Designing a minibinder against a Plasmodium N-acetyltransferase

The site on this putative GNAT-family N-acetyltransferase from Plasmodium poses a mixed chemical problem. A helical stretch rich in aromatic rings and basic side chains lies beside several strands and a loop bearing tyrosines and asparagines. A binder has to cover the greasy surfaces while satisfying the polar groups among them. All structures and binding effects here are computed from modelled interfaces, not measured.

Target sequence: MASYQYFSYIDLYKVNNVNLDPFTEVFNDKFYLRYIYKWPHMNIITKEIDDHTSGYILGKEEGFGQDYHGHVTALSIEEDSRRTGKGVDLMTEFEKITQIIHKGNFVDLFVRVSNNPAINMYKKLGYVINEEINNYYCGNESALDMRKYLDITNS

Starting binder sequence: SMSPEEIMEFAKEMFERGLEAFKDDPFMSKYPAIETTLDYVSDKFPVSEDQLEEIREELLEMIQ

Backbone model:
């Protein structure tokens, strides 16, 4: 039985990749620390009964007025935990936080155009493709911008 | 005690290393890589917010 907690600085070493060189390790750490510091209540980590990490979602709130929304920056599920519904659960919780706490108008995300499993999952969750952004990722792969509008009038 | 020009060149070098290191990373896109580079610079050097903004603008030009 998994538990869901806010991702904090003490969880950082649980998500680090093995065998990173010193530069890559520091660069990666600063990426995660920025989210933990700036949006402490929009980052969620899943922990199993034995306290190991099985997945996480990293995100932020951004924009103004009708453009105010939640943005999912990273969704990661441990290989052994894939197909257990944790990706859906993390996305659903992020949507609730955006909708109920922040009153954001939508949730958006970028996903590699080659990542068909993720694209299909987002479509099943009600996300629609808004546009394609050329050369978005560091290796120049394009992204799909996908969005799901939220009903914030019934909160 | 690096000059502003030396700090700018350091930032560009770190950003280019980040782009290569994370070219296949599923989450590290060019915009988060810019912000991460700025965090790296501000952690290493005593820079003002104005200096960081100048560096951000330069890195944004590099990906245009």
């Amino acid at each position: 039985m998994a538990s869901y907690q806010y991702f904090s600085y003490i969880d950082l070493y649980k998500v680090n990749n093995v065998n990173l060189d010193p530069f890559t390790e520091v660069f990666n750490d600063k990426f995660y620390l920025r989210y933990i510091y700036k949006w402490p209540h929009m980052n969620i980590i899943t922990k199993e009964i034995d306290d190991h990490t099985s997945g996480y979602i990293l995100g932020k709130e951004e924009g103004f007025g009708q453009d105010y929304h939640g943005h999912v920056t990273a969704l990661s599920i441990e290989e052994d935990s894939r197909r257990t519904g944790k990706g859906v659960d993390l996305m659903t919780e992020f949507e609730k936080i955006t909708q109920i706490i922040h009153k954001g108008n939508f949730v958006d995300l970028f996903v590699r155009v080659s990542n068909n499993p993720a694209i299909n999952m987002y479509k099943k969750l009600g996300y629609v493709i808004n546009e394609e952004i050329n050369n978005y990722y560091c290796g120049n792969e394009s992204a799909l911008d996908m969005r799901k509008y939220l009903d914030i009038t019934n909160s | 005690s690096m000059s502003p020009e030396e700090i700018m060149e350091f930032a560009k070098e770190m950003f280019e290393r980040g782009l290569e290191a994370f070219k296949d990373d599923p989450f590290m896109s060019k915009y988060p890589a810019i912000e991460t580079t700025l965090d790296y610079v501000s952690d290493k050097f005593p820079v003002s917010e104005d200096q960081l903004e100048e560096i951000r603008e330069e890195l944004l030009e590099m990906i245009q």

The 64-residue binder meets the site with two helices and the loop between them. Each variant is made from the current lead, initially this starting design, and compared with it.

1. With proline 32 to aspartate and glutamate 35 to glutamine, the binder is predicted to far outperform the starting design. Binder position 32, on the second helix, rests against target Phe31 before and after. Gln35 stays against target Arg34 but gives up the glutamate's salt bridge. Elsewhere, binder Met14 gains target Phe27, while Ser29 loses its hydrogen bond to target Tyr136. These contacts do not explain so large a gain, and neither replacement can be credited alone. Both are carried forward.

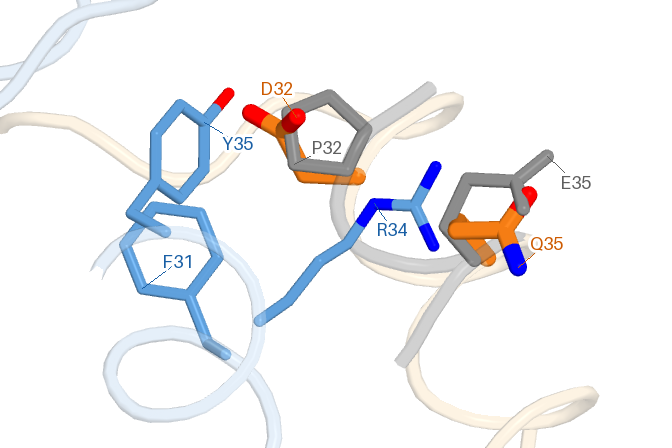
Proline 32 to aspartate and glutamate 35 to glutamine near target Phe31, Arg34 and Tyr35, with old side chains gray, new ones orange and target residues blue. The close-ups each come from a single predicted structure, whose polar contacts are dashed; some don't hold up in repeat predictions, and the text doesn't count them.

2. Arginine 17 to lysine with alanine 21 to serine is expected to leave the binder about equally potent. On the first helix, lysine keeps both the positive charge and the contact with target Phe23. Serine only grazes target Phe23 and Thr24, much as alanine grazed Thr24. The current lead stands.

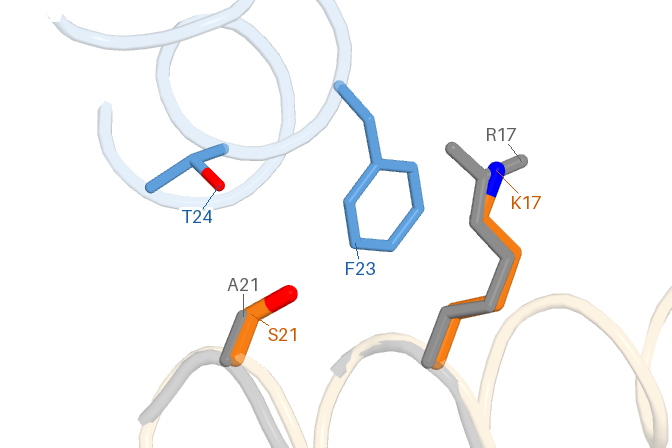
Arginine 17 to lysine and alanine 21 to serine beside target Phe23 and Thr24.

3. For alanine 21 to serine with tyrosine 40 to leucine, predicted binding improves. This time binder Ser21 forms a hydrogen bond with target Thr24. On the second helix, Leu40 trades the tyrosine's contact with target Val26 for one with target Phe27, while staying against target Lys30. The new bond, the fit of leucine against an aromatic ring, or both could be responsible. This variant becomes the current lead.

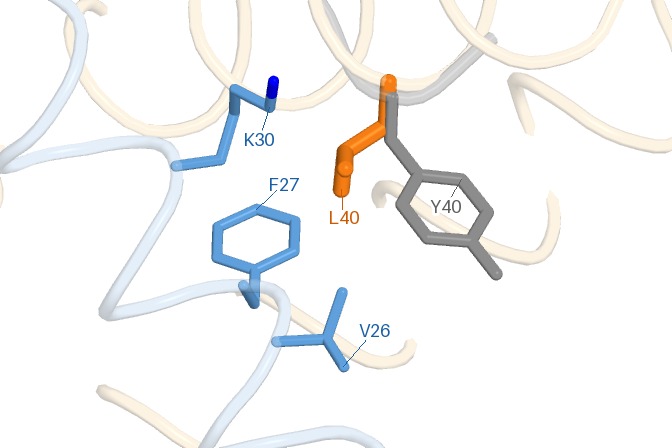
Tyrosine 40 to leucine beside target Val26, Phe27 and Lys30.

4. With phenylalanine 27 to methionine and leucine 40 to tyrosine, the binder is predicted to fall far short of the current lead. In the binder's loop, Phe27 spans target strand residues Ala74, Leu75 and Ser76, whereas methionine reaches only Ala74. Tyr40 returns to target Val26 and leaves target Phe27. Both losses of nonpolar contact plausibly matter, and neither replacement is kept.

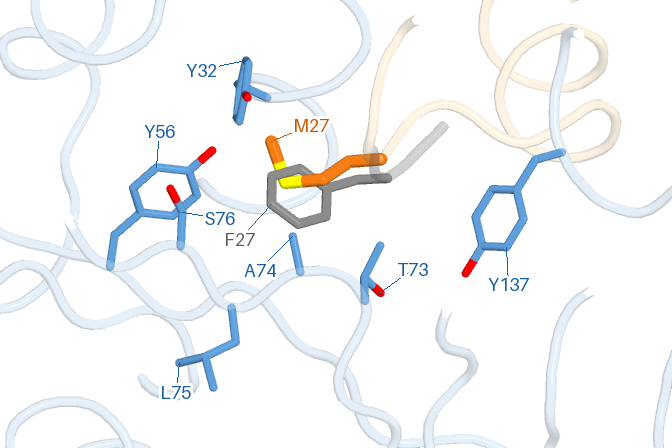
Phenylalanine 27 to methionine among target Tyr32, Tyr56, Thr73, Ala74, Leu75, Ser76 and Tyr137.

5. Phenylalanine 15 to leucine is predicted to render the binder more potent. Neither side chain at this first-helix position makes lasting contact with the target, and the only interface change is that binder Met28 leaves target Cys138. The contacts offer no explanation, though leucine may suit the binder's own packing. This variant becomes the current lead.

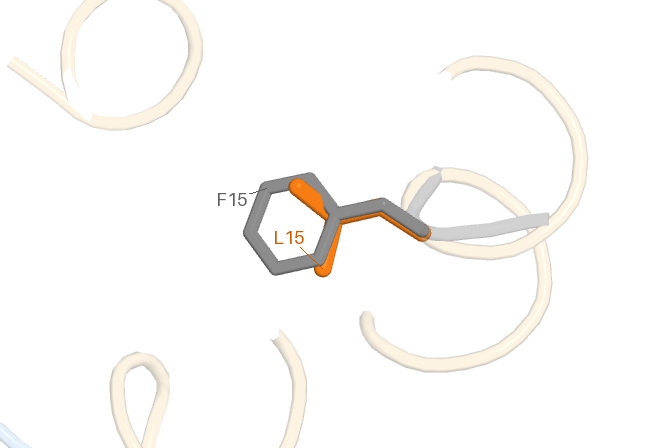
Phenylalanine 15 to leucine, with no target residue near enough to be drawn.

6. On replacing arginine 17 with tryptophan, modelled binding suffers badly. The indole keeps the contact with target Phe23 and extends to target Thr24, but binder Ser21 loses its hydrogen bond to that threonine. The bulky ring probably crowds a polar contact that a slender side chain leaves intact. The current lead is retained.

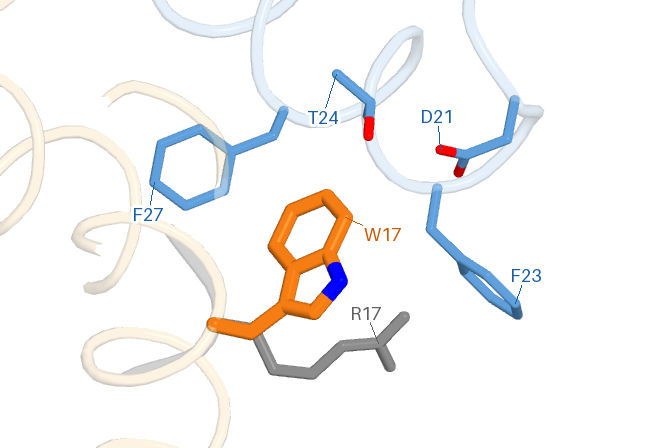
Arginine 17 to tryptophan near target Asp21, Phe23, Thr24 and Phe27.

7. With aspartate 25 to glutamine, the binder is computed to perform far below the current lead. This loop position keeps its backbone hydrogen bond to target Arg112, but the arginine's other bond moves from the backbone of binder Lys23 to that of Pro26. Binder Leu19 also loses target Cys138, and binder Phe27 loses target Leu75. The short aspartate may help set the loop's shape, and it stays.

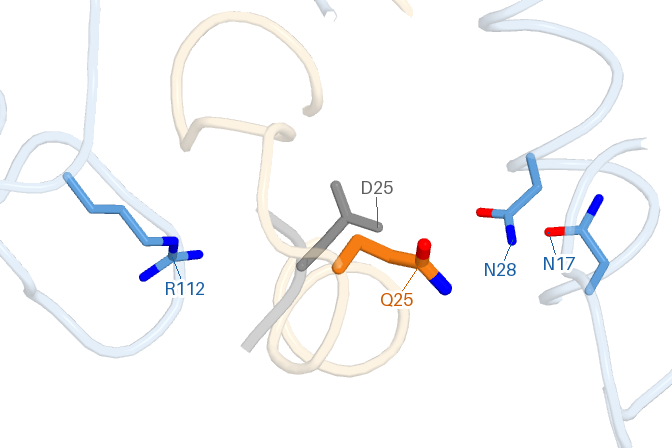
Aspartate 25 to glutamine near target Asn17, Asn28 and Arg112.

8. Leucine 19 to methionine with lysine 30 to threonine is expected to make the binder much less potent. Met19, on the first helix, touches target Cys138 as leucine does. At the start of the second helix, binder Lys30 hydrogen-bonds to the backbone of target Asn135 and to target Asn140. Threonine bonds to the backbone of target Tyr136 but loses both asparagines. Its short reach is the likelier cause, although the replacements are not separated. Both are dropped.

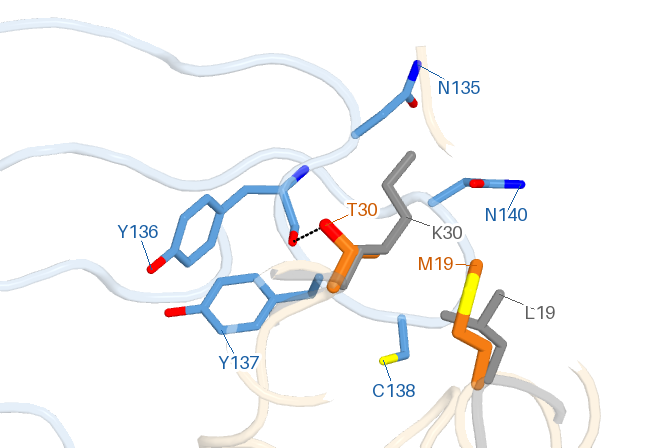
Leucine 19 to methionine and lysine 30 to threonine by target Asn135, Tyr136, Tyr137, Cys138 and Asn140.

9. For serine 29 to lysine, predicted binding falls sharply. The serine, in the binder's loop, lies against target Tyr136, and lysine adds target Phe110 and Tyr137. More contact does not ensure a better fit: a long side chain may be hard to accommodate among these rings. Serine stays.

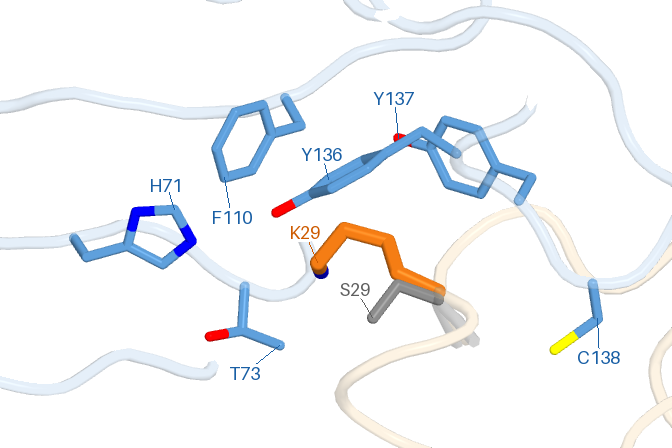
Serine 29 to lysine among target His71, Thr73, Phe110, Tyr136, Tyr137 and Cys138.

10. With threonine 36 to serine and aspartate 43 to alanine, the binder is predicted to trail the current lead by a wide margin. On the second helix, Ser36 gains a hydrogen bond to the backbone of target Phe27 but loses contact with target Lys30. Ala43 gives up the salt bridge to that lysine, and binder Leu40 loses touch with it too. Stripping partners from the lysine probably contributes, as may the loss of binder Ser21's bond to target Thr24. Neither replacement is kept.

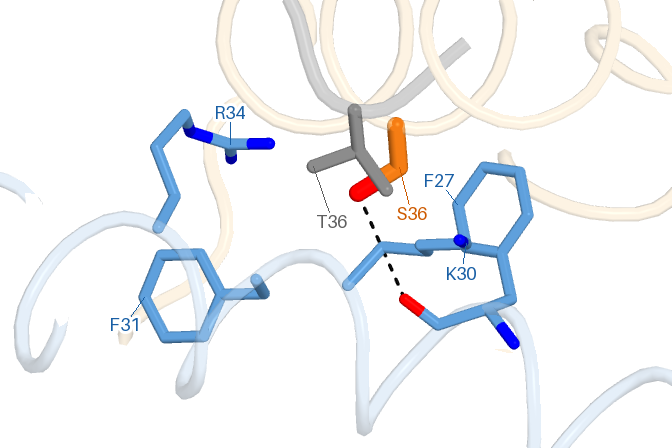
Threonine 36 to serine beside target Phe27, Lys30, Phe31 and Arg34.

11. Serine 29 to phenylalanine with lysine 30 to arginine is predicted to leave the binder far less potent. Binder Phe29 adds contact with target Phe110, again putting bulk where serine was. Arg30 keeps the bond to the backbone of target Asn135 but loses target Tyr136 and Asn140, suggesting that positive charge alone cannot reproduce lysine's fit. Either replacement could be responsible, and the current lead stands.

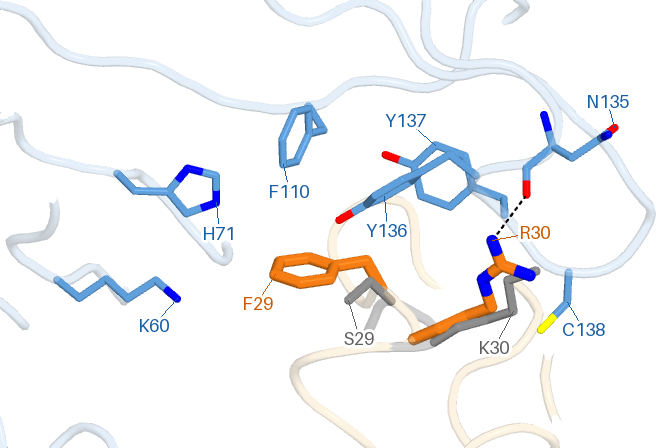
Serine 29 to phenylalanine and lysine 30 to arginine near target Lys60, His71, Phe110, Asn135, Tyr136, Tyr137 and Cys138.

12. In the case of arginine 17 to methionine with leucine 19 to aspartate, modelled binding suffers. Binder Met17 still lies on target Phe23. Asp19 stays against target Cys138 and adds a hydrogen bond to the backbone of target Gly139, but binder Lys30 loses its bond to target Asn135. Placing a carboxylate against a largely nonpolar cysteine may cost more than the new bond repays, though the methionine's share is unknown. Both are set aside.

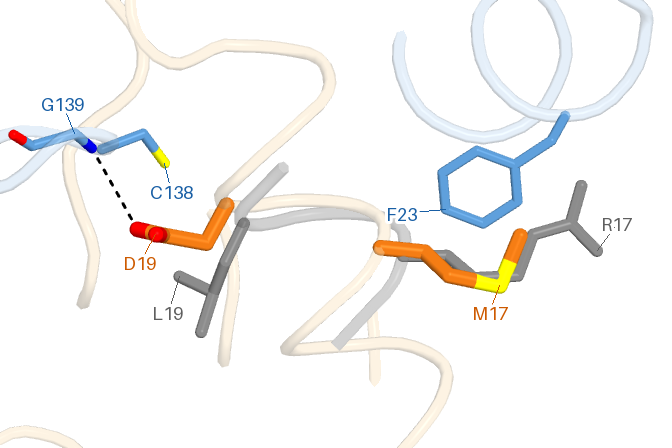
Arginine 17 to methionine and leucine 19 to aspartate near target Phe23, Cys138 and Gly139.

13. With aspartate 24 to glutamate and phenylalanine 27 to alanine, the binder is predicted to do far worse than the current lead. Binder Asp24 only brushes target Arg112, and glutamate makes no lasting contact. Ala27, like the earlier methionine, touches target Ala74 but not Leu75 or Ser76. This points to the missing ring, although neither variant isolates it. The current lead is unchanged.

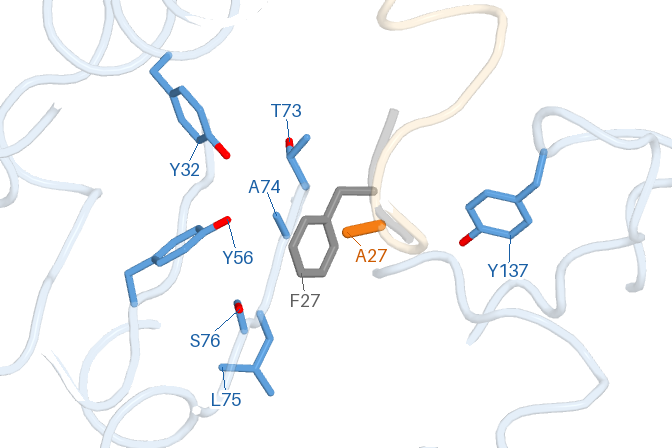
Phenylalanine 27 to alanine among target Tyr32, Tyr56, Thr73, Ala74, Leu75, Ser76 and Tyr137.

14. Threonine 36 to serine, on its own, is expected to render the binder less potent. Serine again bonds to the backbone of target Phe27, while it and binder Leu40 both lose target Lys30. Threonine's methyl group seems worth more than the added bond, so threonine stays. The drop is smaller than in variant 10, suggesting that binder Asp43's salt bridge also matters.

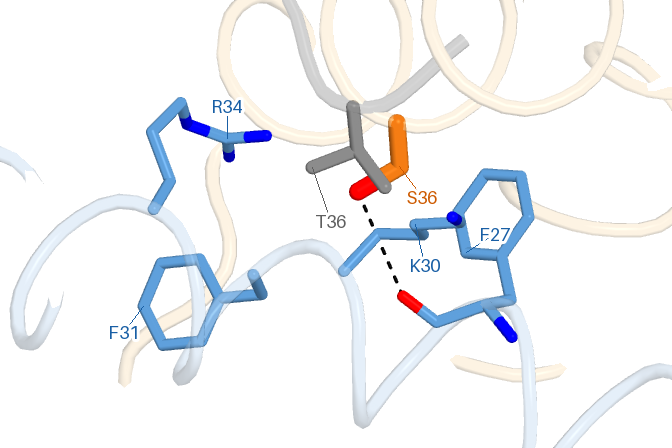
Threonine 36 to serine, as a single replacement, beside target Phe27, Lys30, Phe31 and Arg34.

15. For serine 29 to methionine, computed binding suffers heavily. Like lysine, methionine reaches beyond target Tyr136 to Phe110 and Tyr137, and binder Met28 gains contact with target Cys138. Since charged, aromatic and now flexible nonpolar side chains all fare poorly here, size is the likely common problem. Serine is retained.

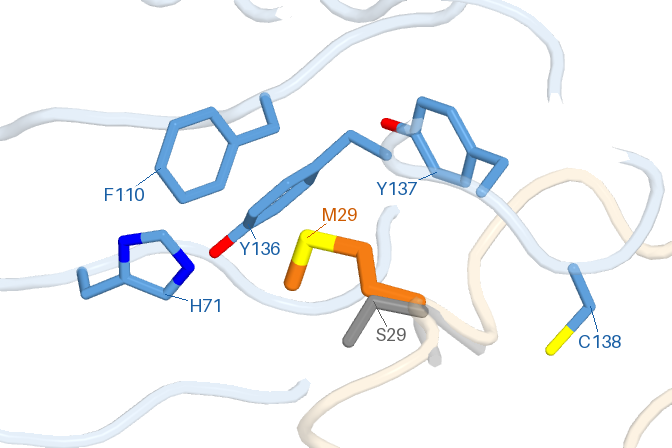
Serine 29 to methionine among target His71, Phe110, Tyr136, Tyr137 and Cys138.

16. With aspartate 25 to glutamate and aspartate 32 to glutamate, the binder is predicted to fall well below the current lead. Binder Glu32 adds a salt bridge to target Arg34, a hydrogen bond to target Tyr35 and contact with target Thr73. With Glu25, however, target Arg112 again swaps the backbone of binder Lys23 for that of Pro26. The echo of variant 7 suggests that length at position 25 disturbs the loop even when charge is preserved. The effect of Glu32 alone is unknown, and neither replacement is kept.

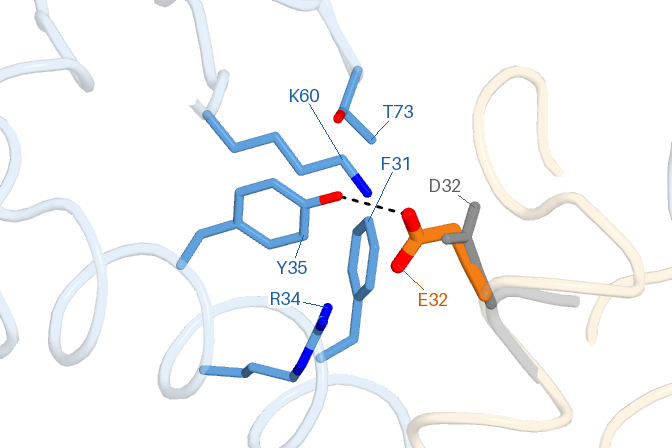
Aspartate 32 to glutamate near target Phe31, Arg34, Tyr35, Lys60 and Thr73.

17. Serine 21 to leucine with lysine 23 to glutamate is predicted to make the binder much less potent. Binder Leu21 lies against target Phe23 and Thr24 but has no hydroxyl to bond with the threonine. In the loop, Glu23 keeps the backbone bond to target Arg112 and loses the one to target Gly139. Either lost bond, or the charge reversal, could account for the drop. The current lead stands.

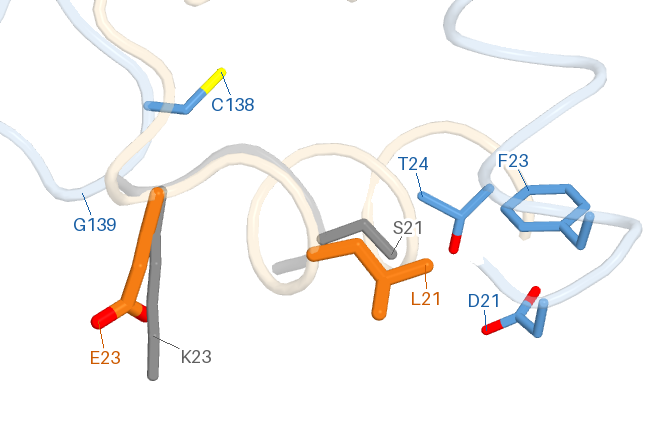
Serine 21 to leucine and lysine 23 to glutamate near target Asp21, Phe23, Thr24, Cys138 and Gly139.

The best design overall is variant 5, which carries Leu15, Ser21, Asp32, Gln35 and Leu40. It is predicted to bind far better than the starting design, and its interface is modelled with confidence.

Final binder sequence: SMSPEEIMEFAKEMLERGLESFKDDPFMSKYDAIQTTLDLVSDKFPVSEDQLEEIREELLEMIQ

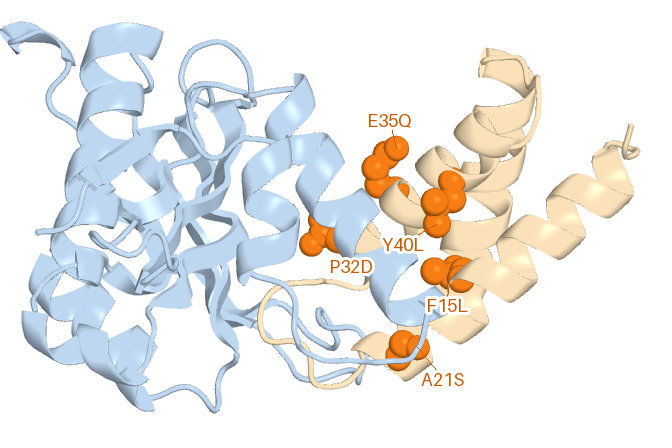
The final complex, with the target pale blue, the binder pale orange and side chains that differ from the start shown as orange spheres.

Against the target's helical stretch, the predictions favor nonpolar cover edged with polar partners. Binder Phe22, Met28, Thr36 and Leu40 surround target Phe27, while binder Asp39 and Asp43 pair with target Arg34 and Lys30, respectively. Near target Phe23 and Thr24, they favor a slender side chain at binder position 17 and a small hydroxyl at 21. Binder Asp32 and Gln35 are supported only as a pair, and Leu15 appears to help from outside the interface.

Against the target's strands and loop, the predictions favor an aromatic ring at binder position 27 spanning target Ala74 to Ser76, and a lysine at 30 reaching target Asn135 and Asn140. They also favor a short aspartate at 25, with the binder's loop backbone bonded to target Arg112 and Gly139. They disfavor bulk at binder positions 17 and 29, a longer side chain at 25 and loss of the methyl group at 36. Added contacts repeatedly accompany weaker predicted binding at this site, especially when they displace existing ones.